# Refining a nanobody against a streptococcal DUF4440 protein

The target is a DUF4440 domain-containing protein from Streptococcus. Its binding site spans strands, helices and loops, mixing aromatic and aliphatic side chains with charged ones.

Target sequence: MTDTENIIALQAEIWDNILARNTKRLREIYPQDHLFRHVDGYYQILDEYLSTLASGTFRYYTYEPVKETVTFVDDSHAILHSRAKSDARIYGMHKVWRIDFKLGFKKVGGRWVPANEDEVGL

Starting nanobody: ELQLVESGGGLVQAGGSLTVSCAASGRTTSNYWLGWSRQAPGKERELVAVIGPFGEPNYADTVKGRFTISRDNAKNTLYLQMNSLKPEDTAMYYCAAFPHLLPTPTYWGQGTQVTVSG

The two are predicted to dock like this:
């Protein structure tokens, strides 16, 4: 499989586990030191992210990609731009959300894993 | 540091209209989800309207058809036009900004009071 195909497959696996709230598998996918950057500059560690997902404040029932585009920063760093639909309950509002987001990916030991936004220039 | 400041709240009679605004500063918000929530005394905070980076609005059922959310990315400003106001719309209205993908603490402004009488 190409690097693009591997990244899209990893994205699909991540979302399958978000929908299932399978935090054990998500912990295995993400690097141990992964950080999630938020709008106010707060960096959330992986354990906090998984705990918040488990709490149900952000609960996702479906993930339907409409368009996914992979752009390589270099041979080992990439950005996935996803436009998707998600049936989700966010702070009590349950709707089909149109979402548009960019995620970082990096290649470590021949395998693609999630990367922090700062690692890919986001 | 992102700062959110709401304005435009006030007292309005039932059936009336009001627009509240949220000025964002310290950071461009064009790639963020922006939203309005409200909290009445003794009630939980509820999200009533959100607008995504593409400009697609979403509304809670309790306000659908009466409220209109919009954003002006050039002014870094979010609006909520509220029509056909009812006494049950009385609440503190808070502006919010958040990434749409991650569970996150939402940044809130200090709020602006909307009071609907009669």
């Amino acid at each position: 499989m190409t690097d693009t195909e591997n990244i899209i497959a990893l994205q699909a696996e991540i979302w399958d586990n978000i929908l299932a709230r399978n935090t054990k598998r998500l912990r295995e996918i993400y690097p141990q030191d992964h950080l999630f950057r938020h709008v106010d500059g707060y960096y959330q560690i992986l354990d906090e992210y998984l705990s918040t997902l488990a709490s149900g404040t952000f609960r996702y029932y479906t993930y339907e990609p409409v368009k996914e585009t992979v752009t390589f920063v270099d041979d080992s760093h990439a950005i996935l731009h996803s436009r998707a639909k998600s049936d989700a309950r966010i702070y009590g509002m349950h709707k089909v959300w149109r979402i548009d987001f960019k995620l970082g990916f990096k290649k470590v030991g021949g395998r693609w894993v999630p990367a922090n936004e700062d690692e890919v220039g986001l | 540091e992102l700062q959110l400041v709401e304005s435009g709240g006030g007292l309005v009679q039932a059936g009336g209209s009001l627009t509240v605004s949220c000025a964002a500063s310290g950071r461009t918000t064009s790639n963020y989800w922006l939203g309005w929530s409200r909290q009445a005394p003794g009630k939980e905070r509820e999200l009533v309207a959100v607008i995504g980076p593409f400009g697609e609005p979403n509304y809670a059922d309790t306000v659908k058809g009466r409220f209109t959310i919009s954003r002006d990315n050039a002014k870094n400003t979010l609006y909520l036009q509220m029509n056909s106001l009812k006494p049950e719309d009385t609440a503190m209205y808070y502006c919010a900004a958040f990434p749409h993908l991650l569970p996150t603490p939402t940044y809130w402004g200090q709020g602006t009071q909307v009071t609907v009488s009669g």

Every structure here, and every verdict on whether a mutation strengthens, weakens or preserves binding, is computed rather than measured. Numbering runs sequentially along each chain, without an antibody scheme. Each candidate is made by mutating the current lead, initially the starting nanobody.

## 1. Leu102Ile

Leu102, in CDR3, only grazes target Tyr49, Phe58 and Tyr60. The binder bearing Leu102Ile is predicted to engage the target about as tightly as the current lead does. Isoleucine rests against target Tyr49, but rearranging the same hydrophobic bulk seems to offer little here, and the mutation is set aside.

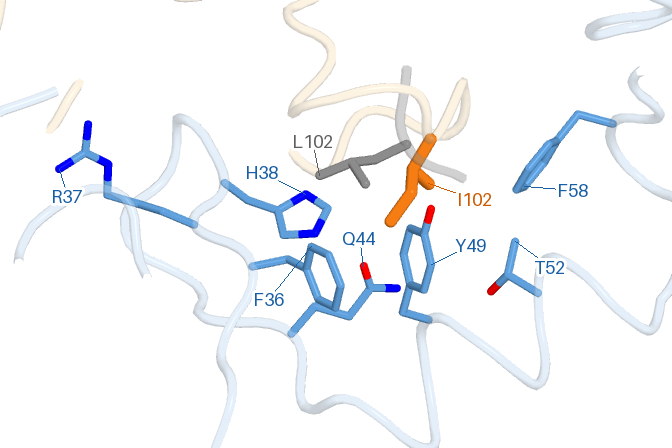
Leu102Ile, with the old side chain gray, the new one orange, and target residues including Tyr49 and Phe58 blue. Throughout, dashed lines are the polar contacts of just the one model drawn; only those that persist from model to model count as bonds in the text.

## 2. Leu101Ile

CDR3's Leu101 makes a backbone hydrogen bond to target Tyr60. If Leu101Ile is introduced, binding is expected to stay about the same. No reliable pose emerges to show what isoleucine touches, and the current lead stands.

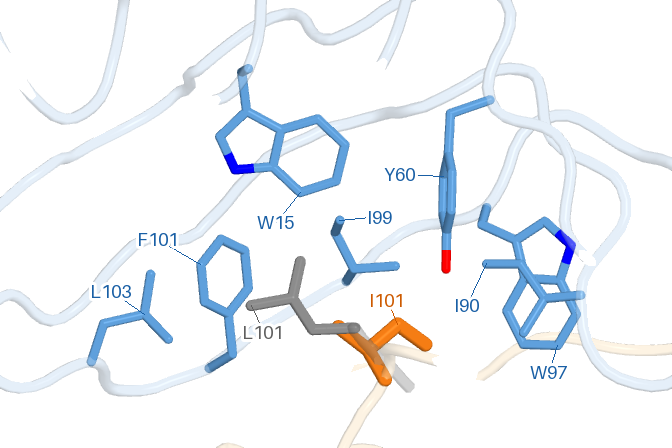
Leu101Ile among target Tyr60, Ile90, Trp97 and Ile99.

## 3. Tyr59Val

Tyr59, in CDR2, brushes target Met93. Predicted binding, given Tyr59Val, stays level. Valine makes the same marginal contact, suggesting that the aromatic ring contributes little to the interface. Tyrosine is retained.

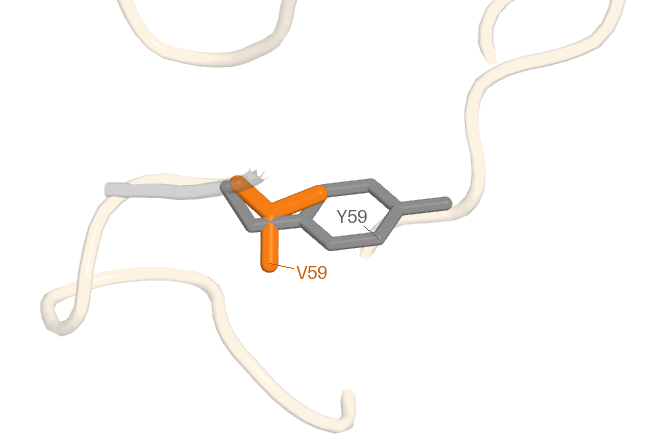
Tyr59Val, with the old binder laid onto the new pose and no target residue near enough to draw.

## 4. Tyr32Phe + His100Asp + Pro103Asp

CDR1's Tyr32 lies against target Val39. In CDR3, His100 meets target Phe101, and Pro103 meets target Tyr49, Thr52 and Leu53. The binder bearing all three mutations is predicted to hold the target less tightly than the current lead does.

The pose is uncertain. Placing two carboxylates on largely nonpolar surfaces could be costly, though no single mutation can be blamed. None is kept.

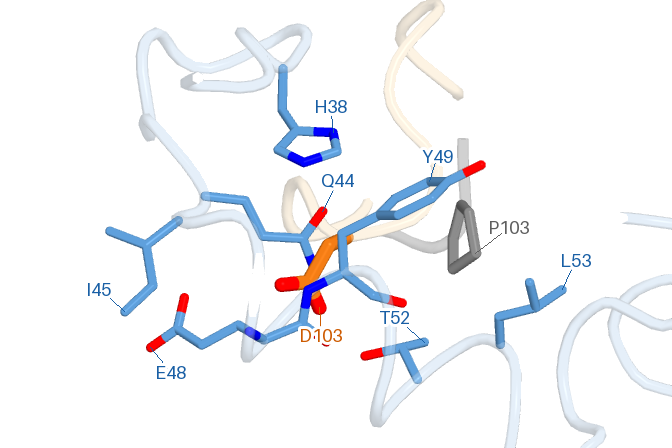
Pro103Asp laid onto the earlier pose, near target Tyr49, Thr52 and Leu53.

## 5. Asn58Asp + Leu101Ile

CDR2's Asn58 touches target Lys95, while Leu101 has its backbone bond to target Tyr60. If both mutations are introduced, binding is expected to improve, and this candidate becomes the current lead.

Ile101 keeps the bond and nestles among target Tyr60, Ile90, Trp97 and Ile99. Asp58 stays against the lysine, now with a complementary charge. Since Leu101Ile alone is neutral, the aspartate probably matters, by itself or together with the isoleucine.

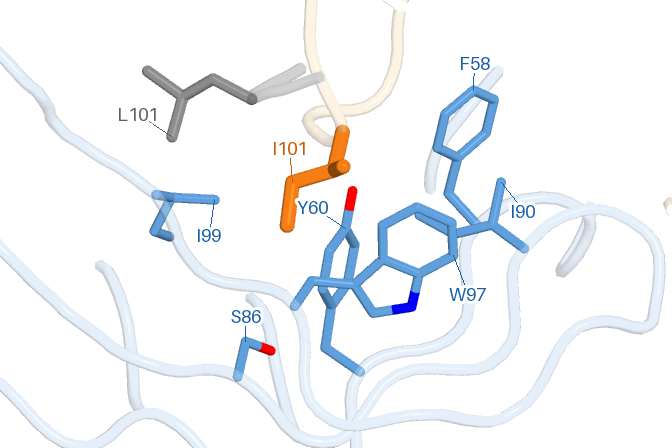
Leu101Ile near target Tyr60, Ile90, Trp97 and Ile99, with the old binder laid onto the new pose.

## 6. Leu102Gly + Thr106Lys

Leu102 now contacts target Trp15 and Phe101, and CDR3's Thr106 touches and hydrogen-bonds to target Tyr91. Modelled binding, given these mutations, drops, so both are discarded. There is no dependable pose, but glycine removes a hydrophobic side chain and loosens the backbone, while lysine may be too long to reproduce threonine's bond.

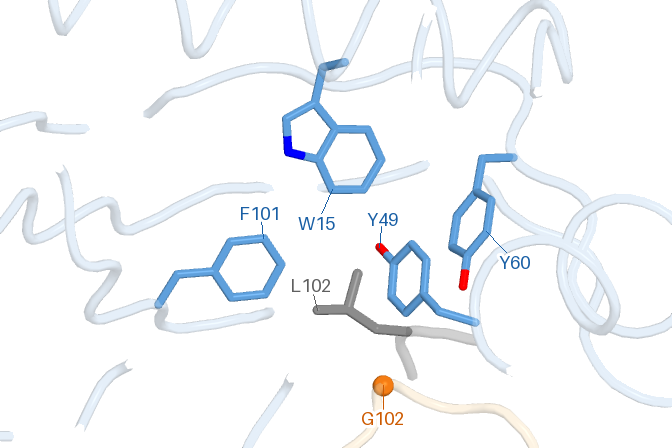
Leu102Gly laid onto the earlier pose, near target Trp15 and Phe101.

## 7. Thr104Pro

Thr104, in CDR3, leans on target His38. The binder bearing Thr104Pro is predicted to engage the target more tightly, and becomes the current lead.

Proline settles against target Phe58 and Ile90. Elsewhere, binder Leu2 gains a backbone hydrogen bond with target Val39, while binder Pro103 loses one to target Gln44. The ring plausibly helps by stiffening the loop and presenting nonpolar surface to a hydrophobic patch.

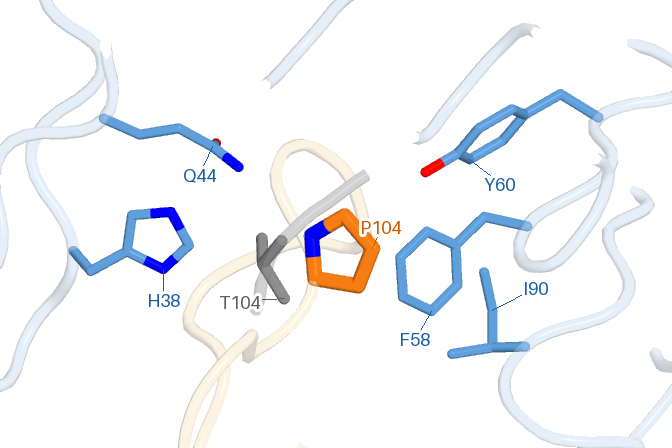
Thr104Pro beside target His38, Phe58 and Ile90.

## 8. Pro105Leu

The next CDR3 residue, Pro105, makes a backbone hydrogen bond to target Tyr91. If Pro105Leu is introduced, binding is expected to weaken. Leucine loses that bond and only skims target Phe58, and binder Phe98 parts from target Trp97. Proline, which probably supports the loop's shape, stays.

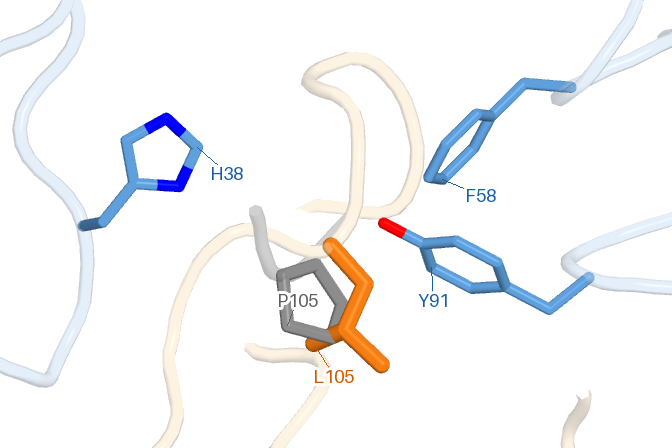
Pro105Leu with target His38, Phe58 and Tyr91.

## 9. Pro53Thr + Ile101Leu

CDR2's Pro53 scarcely reaches target Arg98, whereas Ile101 sits in its hydrophobic pocket. Predicted binding, given this pair, drops sharply, and neither is kept.

Thr53 finds no stable partner. Leu101 keeps the backbone bond to target Tyr60 but loses its packing against that residue. A poorer pocket fit, a looser CDR2 or both could be responsible.

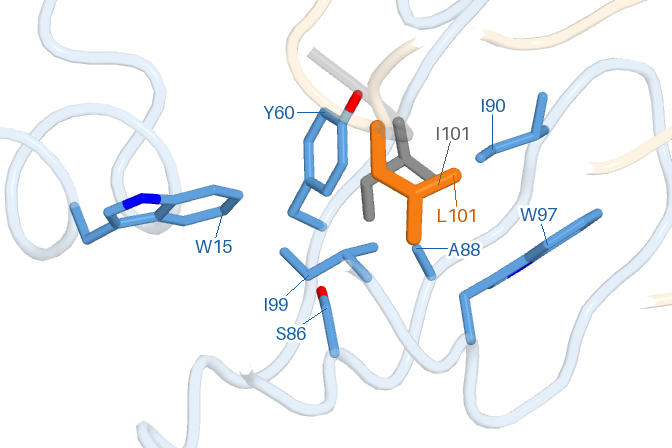
Ile101Leu among target Tyr60, Ile90, Trp97 and Ile99.

## 10. Pro53Leu + Pro104Leu

Pro53 lies at the fringe near target Arg98, and Pro104 covers target Phe58 and Ile90. The binder bearing both leucines is predicted to engage less tightly than the current lead does.

Leu53 grazes target Asp100, while Leu104 shifts to target Phe36 and Tyr49. Hydrophobicity alone apparently cannot replace the shape of one or both prolines, and both remain.

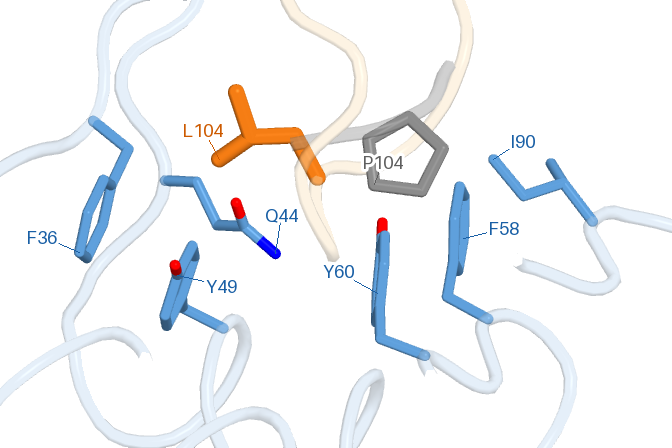
Pro104Leu with target Phe36, Tyr49, Phe58 and Ile90.

## 11. Pro103Ala + Pro104Ile + Thr106Asn

Pro103 now rests on target Phe36, His38 and Tyr49, and Pro104 on target Phe58 and Ile90. Thr106 makes only glancing contacts. If all three mutations are introduced, binding is expected to weaken greatly.

Ala103 hardly reaches target Tyr49, Ile104 moves to target Thr52, and Asn106 remains peripheral. Losing two adjacent rings likely undoes the loop's fit to the aromatic surface. The current lead stands.

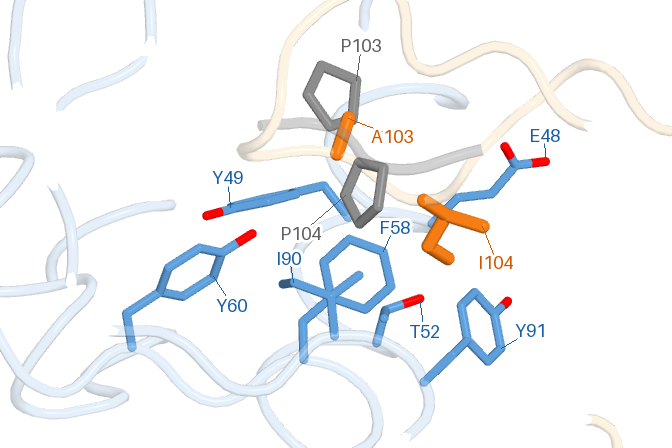
Pro103Ala and Pro104Ile near target Tyr49, Thr52, Phe58 and Ile90.

## 12. Phe98Tyr

Phe98, early in CDR3, lies against target Trp97. Computed binding, given Phe98Tyr, falls steeply, so phenylalanine stays. No trustworthy pose explains why, though the added hydroxyl may lack room or a hydrogen-bonding partner.

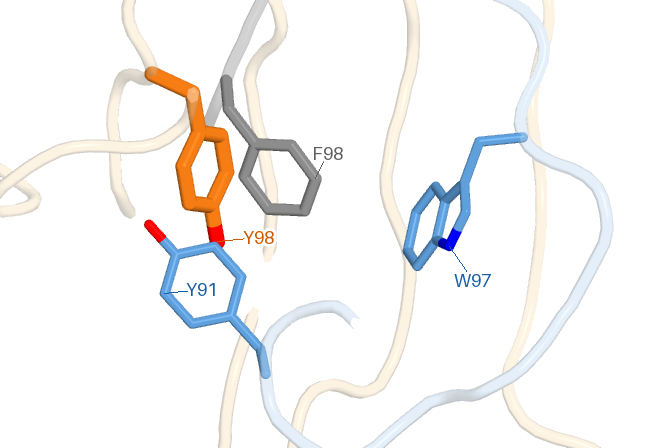
Phe98Tyr beside target Tyr91 and Trp97.

## 13. Tyr32Phe + Leu102Ile + Pro103Asp

Tyr32 touches target Val39, Leu102 meets target Trp15, Ile18, Tyr49 and Tyr60, and Pro103 occupies its aromatic patch. The binder bearing these mutations is predicted to engage less tightly than the current lead, and is dropped.

Phe32 preserves its contact and Ile102 still reaches target Trp15 and Tyr60, but Asp103 only brushes target Phe36 and Arg37. Two hydrogen bonds to target Tyr91 also disappear. The aspartate is a plausible culprit, although it is not tested alone.

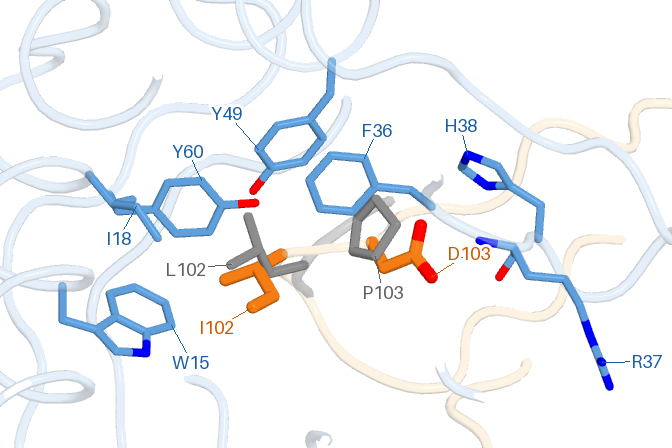
Leu102Ile and Pro103Asp with target Trp15, Phe36, Tyr49 and Tyr60.

## 14. Ile101Glu

Ile101 is surrounded by target Tyr60, Ile90, Trp97 and Ile99. If Ile101Glu is introduced, binding is expected to weaken severely. The pose is unresolved, but stripping water from a carboxylate to bury it in this pocket would probably be expensive. Isoleucine is kept.

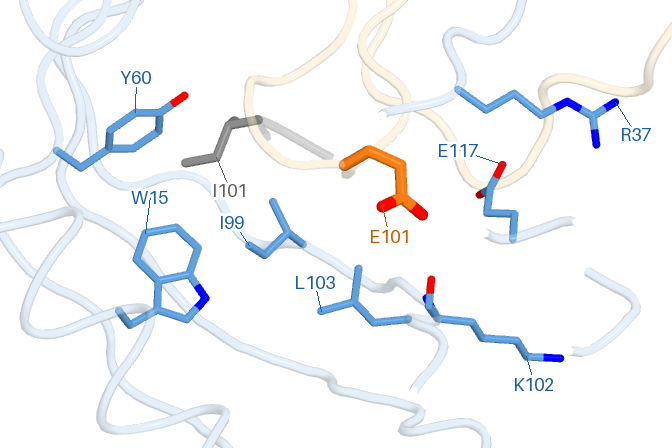
Ile101Glu laid onto the earlier pose, with target Trp15, Tyr60 and Ile99.

## 15. Phe98Trp

Phe98 offers its ring to target Trp97. Predicted binding, given Phe98Trp, plunges. Tryptophan makes no lasting target contact, and binder Leu102 loses target Ile18 and Tyr49. Together with the tyrosine result, this suggests a space sized for phenylalanine, which remains.

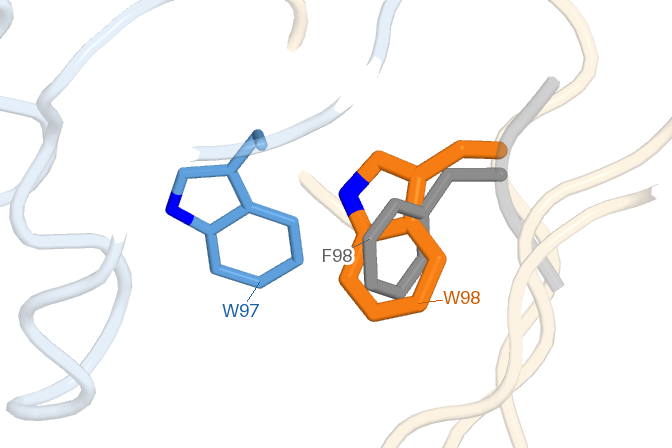
Phe98Trp beside target Trp97.

## 16. Glu56Ile

CDR2's Glu56 lightly touches target Arg98. The binder bearing Glu56Ile is predicted to engage less tightly than the current lead does. Isoleucine has no consistent partner, and binder Trp33 no longer lies against that arginine. Even a loose charge attraction may be useful here, and glutamate is retained.

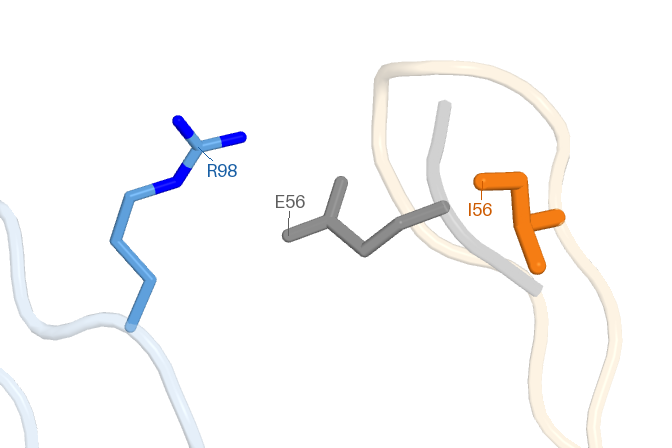
Glu56Ile near target Arg98.

## 17. Pro99Arg

CDR3's Pro99 sits against target Val39. If Pro99Arg is introduced, binding is expected to improve, making this the current lead.

Arginine forms a salt bridge with target Glu117. Binder His100 trades target Phe101 for hydrogen bonds to target Tyr60 and Ser86, while binder Trp33 releases target Arg98. The new charge pair is the likeliest benefit, though the loop's rearrangement may contribute.

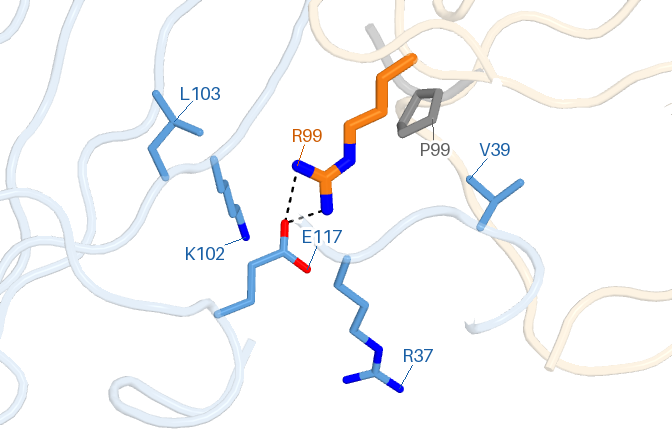
Pro99Arg with target Arg37, Val39 and Glu117.

## 18. His100Asp + Pro105Leu

Besides making those hydrogen bonds, His100 now contacts target Ile90, Trp97 and Ile99. Pro105 rests on target His38 and Tyr42. Modelled binding, given both mutations, drops sharply, and they are discarded.

Asp100 gives up histidine's contacts for target Phe101 alone, while Leu105 keeps proline's partners and adds target Gln44. Both a charge in nonpolar surroundings and a less constrained loop could contribute.

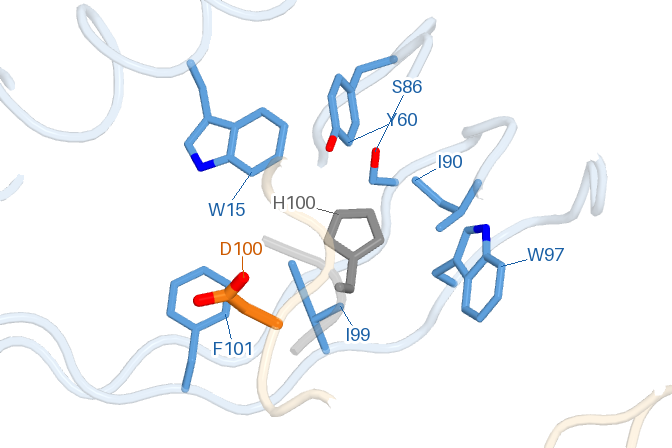
His100Asp among target Tyr60, Ser86, Trp97 and Phe101.

## 19. Pro57Ile + Leu102Ile + Thr106Ala

Neither CDR2's Pro57 nor CDR3's Thr106 has a persistent target contact in the current lead, and Leu102 meets target Phe36, His38 and Tyr49. The binder bearing all three mutations is predicted to engage more tightly, and becomes the current lead.

Ile102 fits against target Trp15, Ile18, Tyr49 and Tyr60, and Ala106 against target His38 and Tyr42. Ile57 still lacks a partner, and binder His100 returns to target Phe101. Better CDR3 packing may explain the gain, but Leu102Ile is neutral in the starting nanobody, and the credit belongs to the combination.

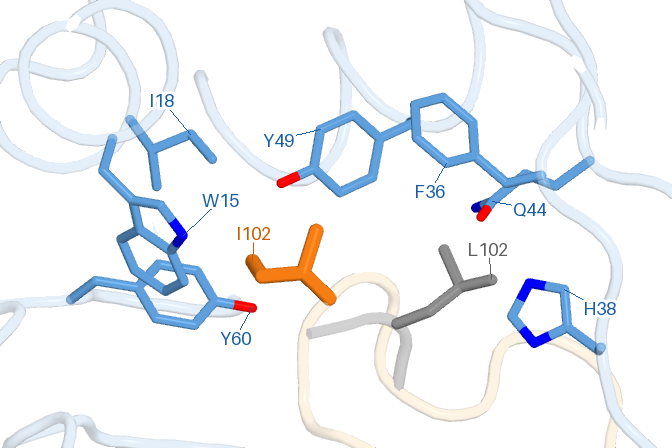
Leu102Ile among target Trp15, Ile18, Tyr49 and Tyr60.

## The resulting design

Candidate 19 is the best overall, with a confidently modelled interface and far better predicted binding than the start. It carries Pro57Ile + Asn58Asp + Pro99Arg + Leu101Ile + Leu102Ile + Thr104Pro + Thr106Ala.

Final sequence: ELQLVESGGGLVQAGGSLTVSCAASGRTTSNYWLGWSRQAPGKERELVAVIGPFGEIDYADTVKGRFTISRDNAKNTLYLQMNSLKPEDTAMYYCAAFRHIIPPPAYWGQGTQVTVSG

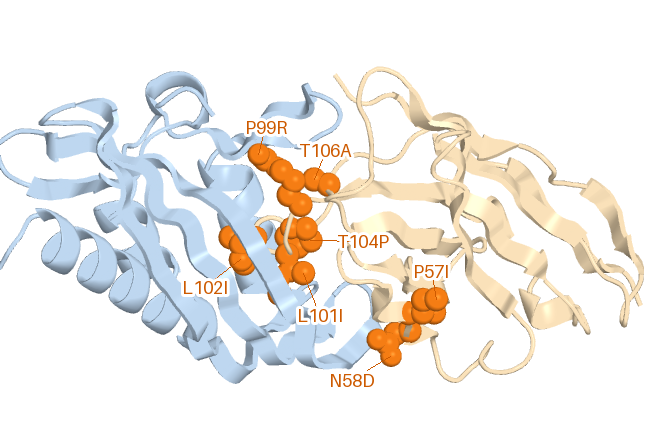
The final complex, with the target pale blue, the binder pale orange and side chains that differ from the start as orange spheres.

## What this target wants from a binder

The predictions favor a hydrophobic, precisely shaped CDR3. Binder position 98 prefers phenylalanine against target Trp97, and position 101 suits isoleucine among target Tyr60, Ile90, Trp97 and Ile99. Position 102 accepts leucine or isoleucine. Prolines at 103 and 104 fit the largely aromatic surface, Pro105 offers a backbone bond to target Tyr91, and a small side chain fits at 106. Outside this loop, binder Trp33, Leu47 and Val50 cover the patch around target Met93 and Trp97, although no candidate varies them.

Charge is favored where it meets its opposite: in the final model, binder Glu56, Asp58 and Arg99 form salt bridges with target Arg98, Lys95 and Glu117, respectively.

The predictions argue against larger rings at binder position 98, glutamate at 101, leucine at 105 and isoleucine in place of the acid at 56. Aspartate at 100 or 103, glycine at 102, and replacing Pro53, Pro103 or Pro104 also look unfavorable, though that evidence comes only from combined mutations.